# Nanobody edits against a PIN family toxin

The target was a bacterial protein annotated as the putative PIN family toxin component of a toxin-antitoxin system, possibly a single domain of it.

Target sequence: MAKIVIDANVLISAAYGGVPLDAVSRAFSTGEVFLSPSVIEEIDATIRRLSSKIGEEKTGYLLTLWKRFQSHCTILLPREKAAICRDPKDDAYLHLCIAARADFLVTGDKDLLAVHPGSVAVLPVGLKIVTPRRFLELPRNR

Starting nanobody: EVQLVESGGGVVQPGGSLRLSCVASRITSSNYQIAWYRQTPGNQRDWLATIAFLDLELYADSVKGRFTVSRDNAKNTVYLQMNSLRPEDTALYYCRDFFSDYWGQGTLVTVSS

The two are predicted to dock like this:
């Protein structure tokens, strides 16, 4: 059973369907999805930043849906605080990957995708940082 | 482009139950944010309930505990089960994809003694 972390933009995009939704659905059908307080705060902030683009009604709906989504995830408290990425906000996802001993981080963020897990000692050696499309192309856990 | 058609409205006594249906046609993927609304004349449409991706259920406080939303993917249908109906539930009921700006004709529910 795979251990999976999903970034904010993939989760938000999943609400609109398409490849991000297929990836999220596969993650829940084949594995366990993890969150941390720091990742929850980042996802919440990301949704709130959409307000100027999509309006307050749609933003409020996404926040409500997001709270419901959390009840389907396993919440962990990472102890690791190492600076890994240029952007500290991306580090929260990697700290969660360490705490969960994650097999996958599903993201479209180029900074996260550029991280090579084998060259960062604190990361799980088998961690794969992949796009939603690449995640769907990988074999299921058989 | 998906079309959603509401049905199942009718006349029911207070305390009664009614199940509304929202049938999707001509879709190649599931609608993932199907929301129910209702409207009385001269008022804006009020959100009631949503069934979202992963079958996540959301409810307005006004209907929580009385209304249940569910999905049958084999029939491309979303249901709104309405229990313990009150006269103030009398309205025109709509379903739609939450992110769509499209509204259908709705289905009328009348709760009267």
């Amino acid at each position: 059973m795979a251990k999976i972390v999903i970034d904010a933009n993939v989760l938000i995009s999943a609400a609109y369907g398409g490849v991000p939704l297929d990836a999220v659905s596969r993650a829940f059908s084949t594995g366990e999805v993890f969150l941390s307080p720091s990742v929850i705060e980042e996802i919440d902030a990301t949704i709130r930043r959409l307000s100027s683009k999509i309006g307050e009604e749609k933003t409020g709906y996404l926040l409500t849906l997001w709270k419901r989504f959390q009840s389907h995830c396993t919440i962990l408290l990472p102890r690791e605080k190492a600076a890994i990425c240029r952007d500290p906000k991306d580090d929260a996802y990697l700290h969660l990957c360490i705490a969960a001993r994650a097999d996958f981080l599903v993201t479209g963020d180029k900074d996260l995708l550029a991280v090579h897990p084998g060259s960062v000692a604190v990361l799980p050696v088998g961690l794969k940082i992949v796009t939603p499309r690449r995640f769907l192309e990988l074999p299921r856990n058989r | 482009e998906v079309q959603l058609v509401e049905s199942g409205g009718g006349v029911v006594q207070p305390g009664g139950s009614l199940r509304l249906s929202c049938v999707a046609s001509r879709i190649t993927s599931s609608n993932y944010q199907i929301a129910w609304y209702r409207q009385t004349p001269g008022n804006q449409r009020d959100w009631l309930a949503t069934i979202a991706f992963l079958d996540l259920e959301l409810y307005a406080d006004s209907v929580k505990g009385r209304f249940t939303v569910s999905r049958d993917n084999a029939k491309n249908t979303v249901y709104l089960q309405m229990n313990s109906l009150r006269p103030e539930d009398t309205a025109l009921y709509y379903c739609r994809d939450f992110f769509s700006d499209y509204w259908g004709q709705g289905t009328l529910v009348t709760v009267s003694s």

The site lay on target helices, spanning Ala14 to Tyr16, Leu21, Asp22 and residues from Glu57 to His72. Numbering is sequential along each chain and follows no antibody scheme. All structures and outcomes here were computed predictions, untested by experiment.

## A52G+L58V

The first variant shortened Ala52 and Leu58 in the binder's CDR2. Their original contacts were unknown, since the starting nanobody could not be placed reliably. The pair was predicted to improve binding greatly and was carried forward. Val58 rested against target Tyr61, which Gly52 only grazed. Smaller residues may have made room for that ring, though neither edit was tested alone.

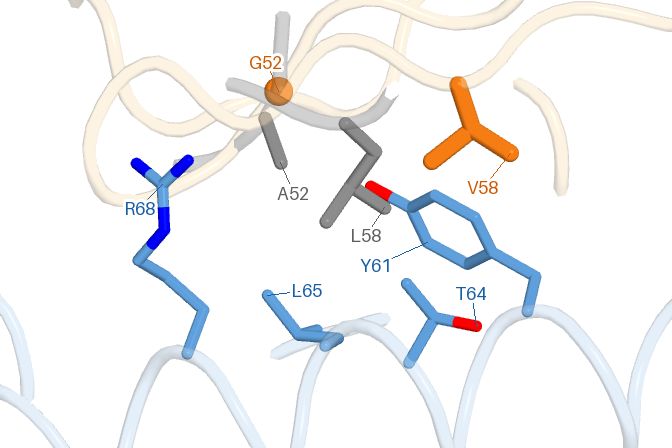
A52G+L58V near target Tyr61, Thr64, Leu65 and Arg68, with old side chains gray, new ones orange and target residues blue. Each close-up shows one of several predicted models, with close polar atoms joined by dashes; the text counts only contacts that most of the models share.

## F99V

This edit replaced Phe99 in the binder's CDR3, whose ring lay among target Ala15, Tyr16, Lys58, Tyr61 and Leu62. The variant scored far below the best design so far and had no dependable placement. Valine was probably too short to span these two stretches of the target.

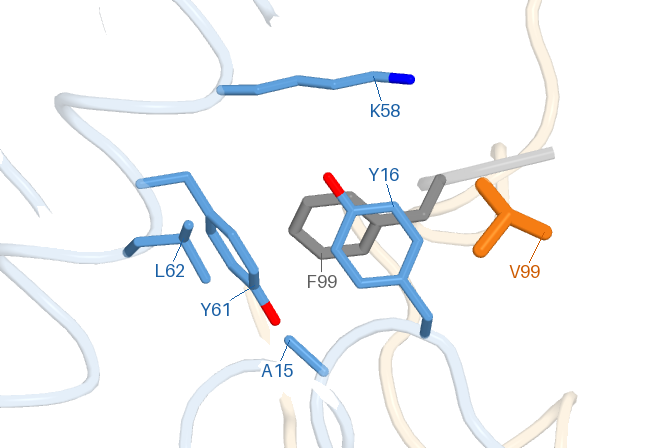
F99V among target Ala15, Tyr16, Lys58, Tyr61 and Leu62.

## F53I+L56V

Two CDR2 residues became smaller and beta-branched. Phe53 had touched target Leu21, Val24, Ser25, Phe28 and Leu65, while Leu56 had met target Tyr61, Thr64 and Leu65. The predicted effect was strongly negative, leaving the binding mode uncertain. Reduced coverage of a largely hydrophobic surface was a plausible cause.

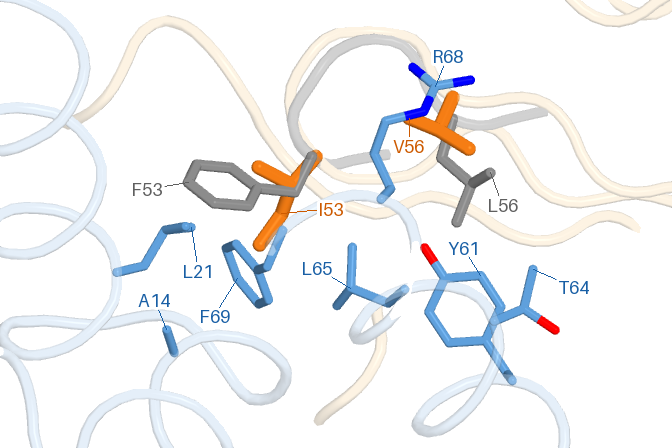
F53I+L56V laid onto the earlier pose, near target Leu21, Tyr61, Thr64 and Leu65.

## Y32D+Q33F

These edits changed CDR1, where Tyr32 had contacted target Gly17 and Leu21, and Gln33 had touched target Ala15 and hydrogen-bonded to target Tyr61. Together they were predicted to destabilize the complex severely. No reliable arrangement emerged, perhaps because aspartate put a charge beside nonpolar surface and phenylalanine could not reproduce glutamine's hydrogen bond.

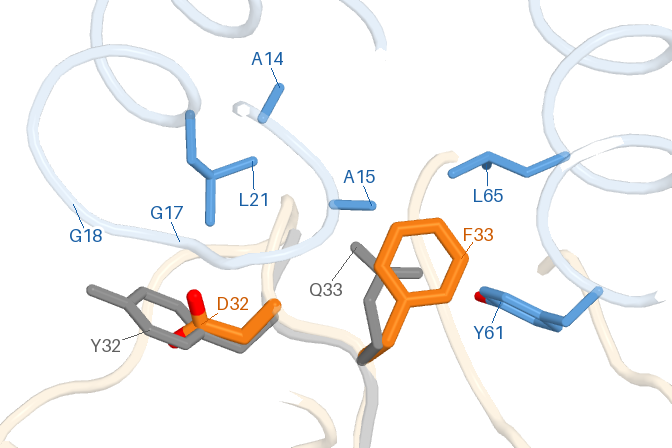
Y32D+Q33F laid onto the earlier pose, near target Ala15, Gly17, Leu21 and Tyr61.

## N31R+F98W

This variant enlarged binder Asn31, which had touched target Leu21 and hydrogen-bonded to target Ser25, and CDR3's Phe98, which had lain against target Glu57, Lys58 and Tyr61. It scored far below the best design so far, with no trustworthy contacts. Tryptophan may have been too bulky, but the pair left the responsibility unclear.

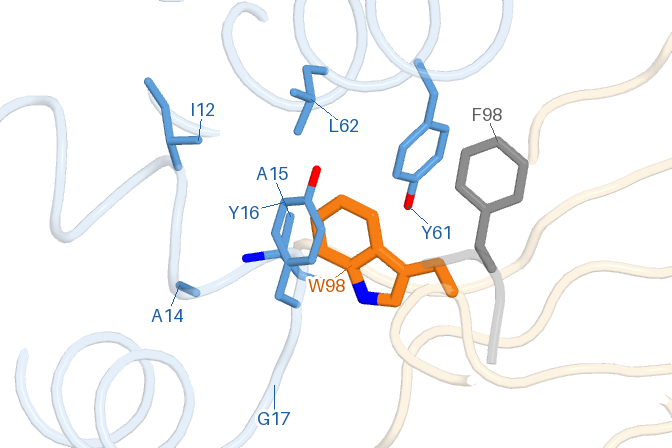
F98W laid onto the earlier pose, near target Ala15, Tyr16, Tyr61 and Leu62.

## N31R

Here arginine alone replaced CDR1's Asn31, the neighbor of target Leu21 and Ser25. The edit was predicted to impair binding. Arg31 kept the leucine contact and traded the hydrogen bond for a salt bridge with target Asp22. Binder Tyr32, Gln33 and Phe53 lost their respective contacts with target Leu21, Ala15 and Val24, which may have outweighed the new charge pair. The milder decline suggested that F98W had added harm in the preceding variant.

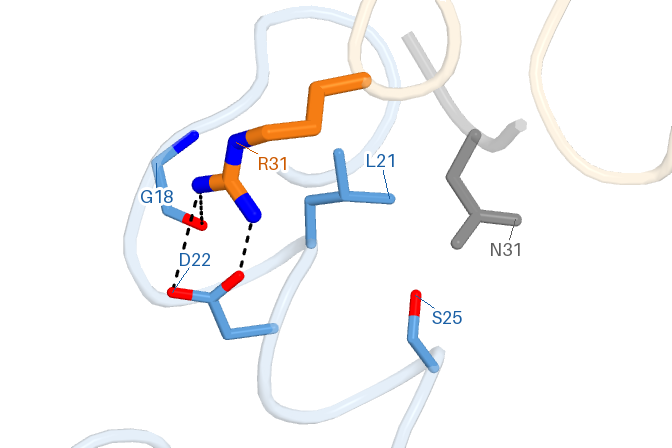
N31R beside target Leu21, Asp22 and Ser25.

## L54Y+L56R

Two CDR2 leucines became more polar. Leu54 had touched target Arg68 and His72, with a backbone hydrogen bond to the former, and Leu56 had covered target Tyr61, Thor64 and Leu65. A large negative effect was predicted, and the nanobody had no settled position. Arg56 probably suited its partly hydrophobic surroundings poorly, although the tyrosine could also have contributed.

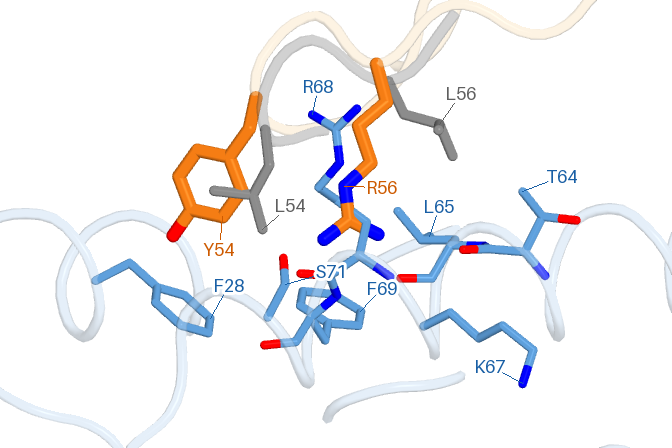
L54Y+L56R laid onto the earlier pose, near target Thr64, Leu65, Arg68 and Phe69.

## N31R+L54F

The arginine edit beside target Leu21 was paired with phenylalanine in place of binder Leu54, which had contacted target Arg68 and His72. This variant scored above the best design so far, and both edits were kept.

Phe54 retained the leucine's interactions and also reached target Leu65 and Phe69, while Arg31 again paired with target Asp22. Binder Val58 gained contact with target Thr64, and binder Phe98 a backbone hydrogen bond to target Lys58, though CDR1's Tyr32 and Gln33 lost some packing. Since N31R alone had been unfavorable, the gain pointed to L54F, whose ring probably filled the hydrophobic patch better.

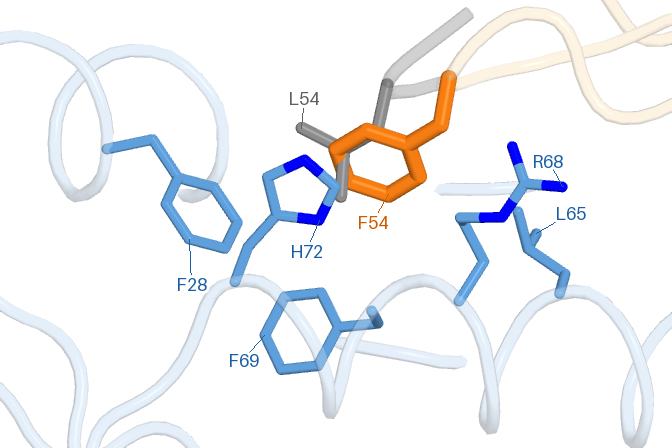
L54F among target Phe28, Leu65, Arg68, Phe69 and His72.

## L56V

Valine replaced binder Leu56, which had rested on target Tyr61, Thor64 and Leu65. Predicted to stabilize the complex, the edit was carried forward. Val56 kept those partners and added target Arg68, and binder Phe53 gained a backbone hydrogen bond to target Tyr61. The shorter side chain may have let CDR2 settle closer. This cast suspicion on F53I in the earlier F53I+L56V pair, although the background had since changed.

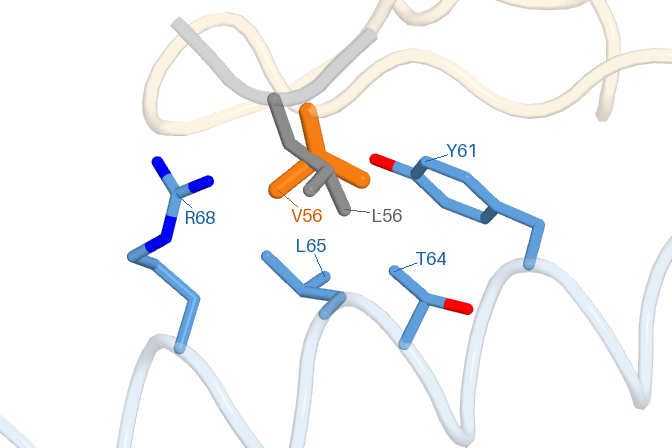
L56V beside target Tyr61, Thor64, Leu65 and Arg68.

## F53I+E57I

Isoleucine replaced both binder Phe53, by then touching target Ala15, Leu21 and Leu65, and binder Glu57, a CDR2 residue without a consistent target partner. The predicted effect was negative. Ile53 kept the backbone hydrogen bond but missed target Ala15, binder Phe54 lost target His72, and Ile57 made no lasting contact. Losing the ring probably loosened the loop's fit.

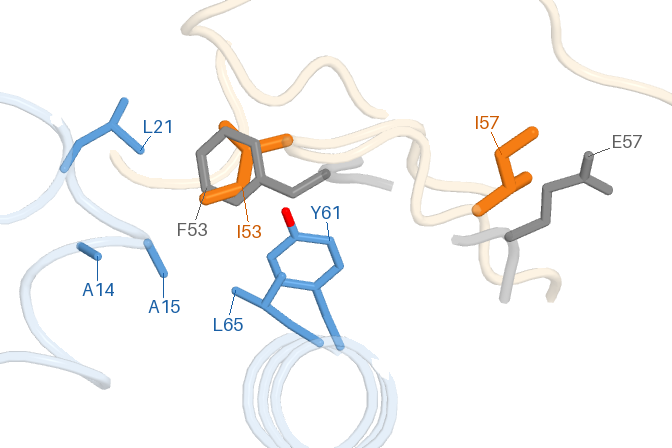
F53I+E57I with target Ala15, Leu21, Tyr61 and Leu65.

## R96K+F99L

These CDR3 edits changed Arg96, which had sat near the likewise positive target Lys58, and Phe99, which had bridged target Ala15 and Tyr16 to target Lys58, Tyr61 and Leu62. The variant scored below the best design so far. Lys96 left the like charges close together, Leu99 fell short of target Tyr61 and Leu62, and binder Phe98 lost its backbone hydrogen bond. Leucine's shorter reach was a likely cause, though it was not isolated.

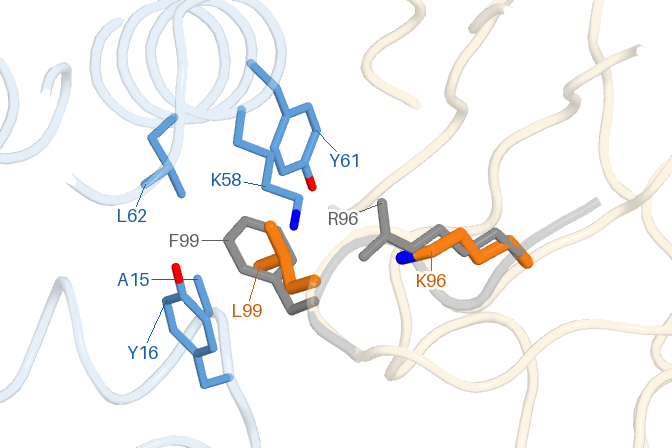
R96K+F99L near target Ala15, Tyr16, Lys58, Tyr61 and Leu62.

## Q33A

This edit truncated binder Gln33, which had hydrogen-bonded to target Tyr61 and the backbone of target Ala15. It was predicted to impair binding greatly. Ala33 still touched the tyrosine but made neither bond. Binder Phe54 exchanged target Leu65 for target Phe28, and binder Phe99 lost target Leu62. The glutamine amide appeared to hold the surrounding interface in register.

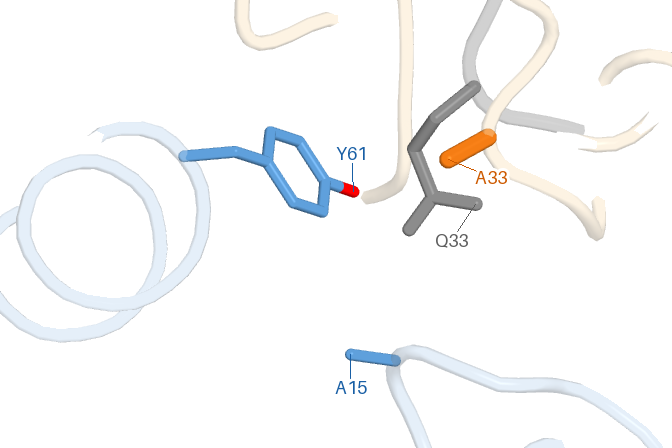
Q33A beside target Ala15 and Tyr61.

## F53I

The sole edit here was isoleucine for binder Phe53, whose ring had met target Ala15, Leu21 and Leu65. It was predicted to destabilize the complex. Ile53 again missed the alanine, and neighboring Phe54 lost its packing against target Arg68 and His72. The ring at position 53 probably both filled space and positioned its neighbor.

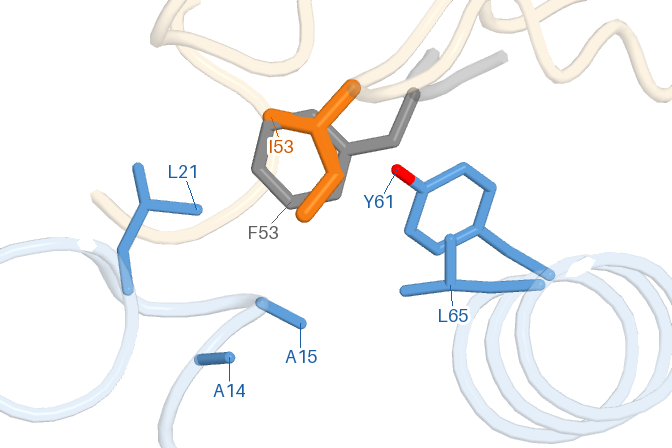
F53I near target Ala15, Leu21, Tyr61 and Leu65.

## V58S+F98W

Serine replaced binder Val58, which had touched target Tyr61 and Thr64, and tryptophan replaced binder Phe98, which had lain along target Glu57, Lys58 and Tyr61. The variant scored far below the best design so far and could not be placed with confidence. Removing nonpolar contact at one position while adding bulk at the other may have spoiled the fit around the target's tyrosine.

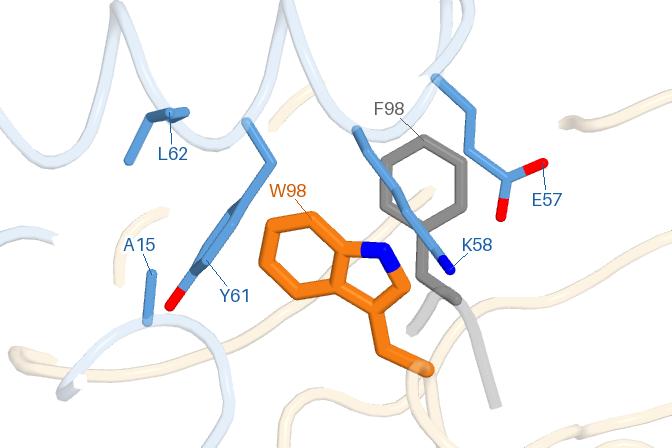
F98W near target Glu57, Lys58, Tyr61 and Leu62.

## F53L+F98E

This variant removed two binder rings: Phe53, against target Ala15, Leu21 and Leu65, and Phe98, against target Glu57, Lys58 and Tyr61. The predicted effect was sharply negative, with no clear binding geometry. Lost aromatic packing was a likely reason, and the new glutamate may also have been repelled by target Glu57.

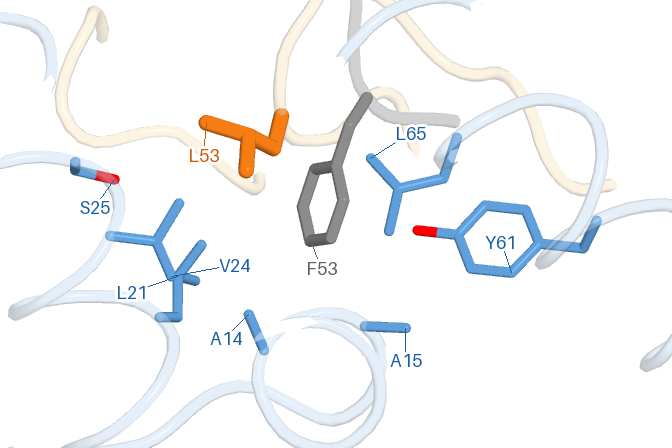
F53L near target Ala15, Leu21, Tyr61 and Leu65.

## Q33R+F99L

Arginine replaced binder Gln33, the hydrogen-bond partner of target Ala15 and Tyr61, while leucine replaced binder Phe99, which had touched both of them. The pair was predicted to impair binding severely, and its contacts could not be established. A longer, charged residue probably could not reproduce glutamine's bonds, compounding the loss of the ring.

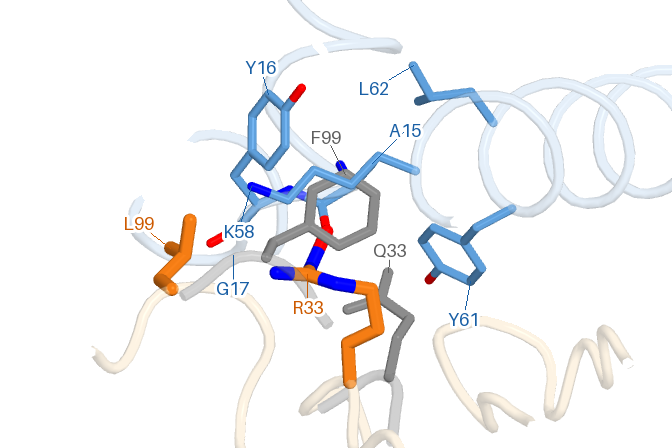
Q33R+F99L near target Ala15, Tyr16, Lys58 and Tyr61.

## N31R+A52G+L54F+L56V+L58V

The best design overall carried these edits. It scored far above the starting nanobody and had a confidently predicted interface.

Final nanobody: EVQLVESGGGVVQPGGSLRLSCVASRITSSRYQIAWYRQTPGNQRDWLATIGFFDVEVYADSVKGRFTVSRDNAKNTVYLQMNSLRPEDTALYYCRDFFSDYWGQGTLVTVSS

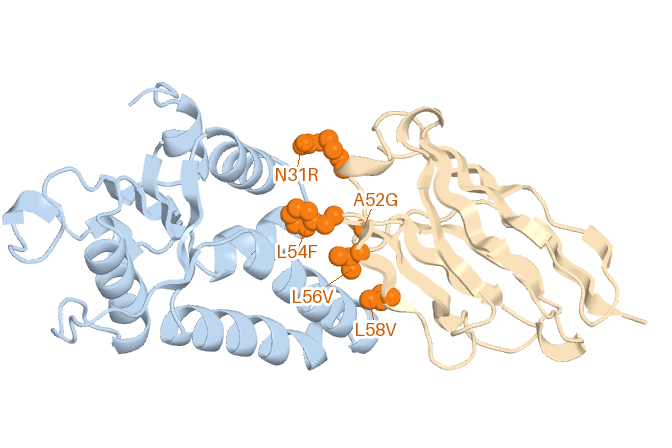
The whole final complex, with the target pale blue, the binder pale orange and side chains that differ from the start as orange spheres.

## What the predictions favored

The predictions favored a binder that surrounded target Tyr61 and covered the nearby hydrophobic surface. In CDR2, this meant phenylalanines at 53 and 54, covering target Leu21, Leu65 and Phe69 between them, and compact residues in Gly52, Val56 and Val58. In CDR3, it meant phenylalanines at 98 and 99, against target Lys58 and Tyr61. CDR1's Gln33 supplied the polar anchor. Binder Arg31 formed a salt bridge but was unfavorable alone, while binder Trp47 and Thr50 made contacts that were never probed.

The predictions argued against shrinking binder Phe53 or Phe99 and against removing the Gln33 amide. On the weaker evidence of paired edits, they also disfavored tryptophan or glutamate at binder position 98, arginine at 56 and serine at 58.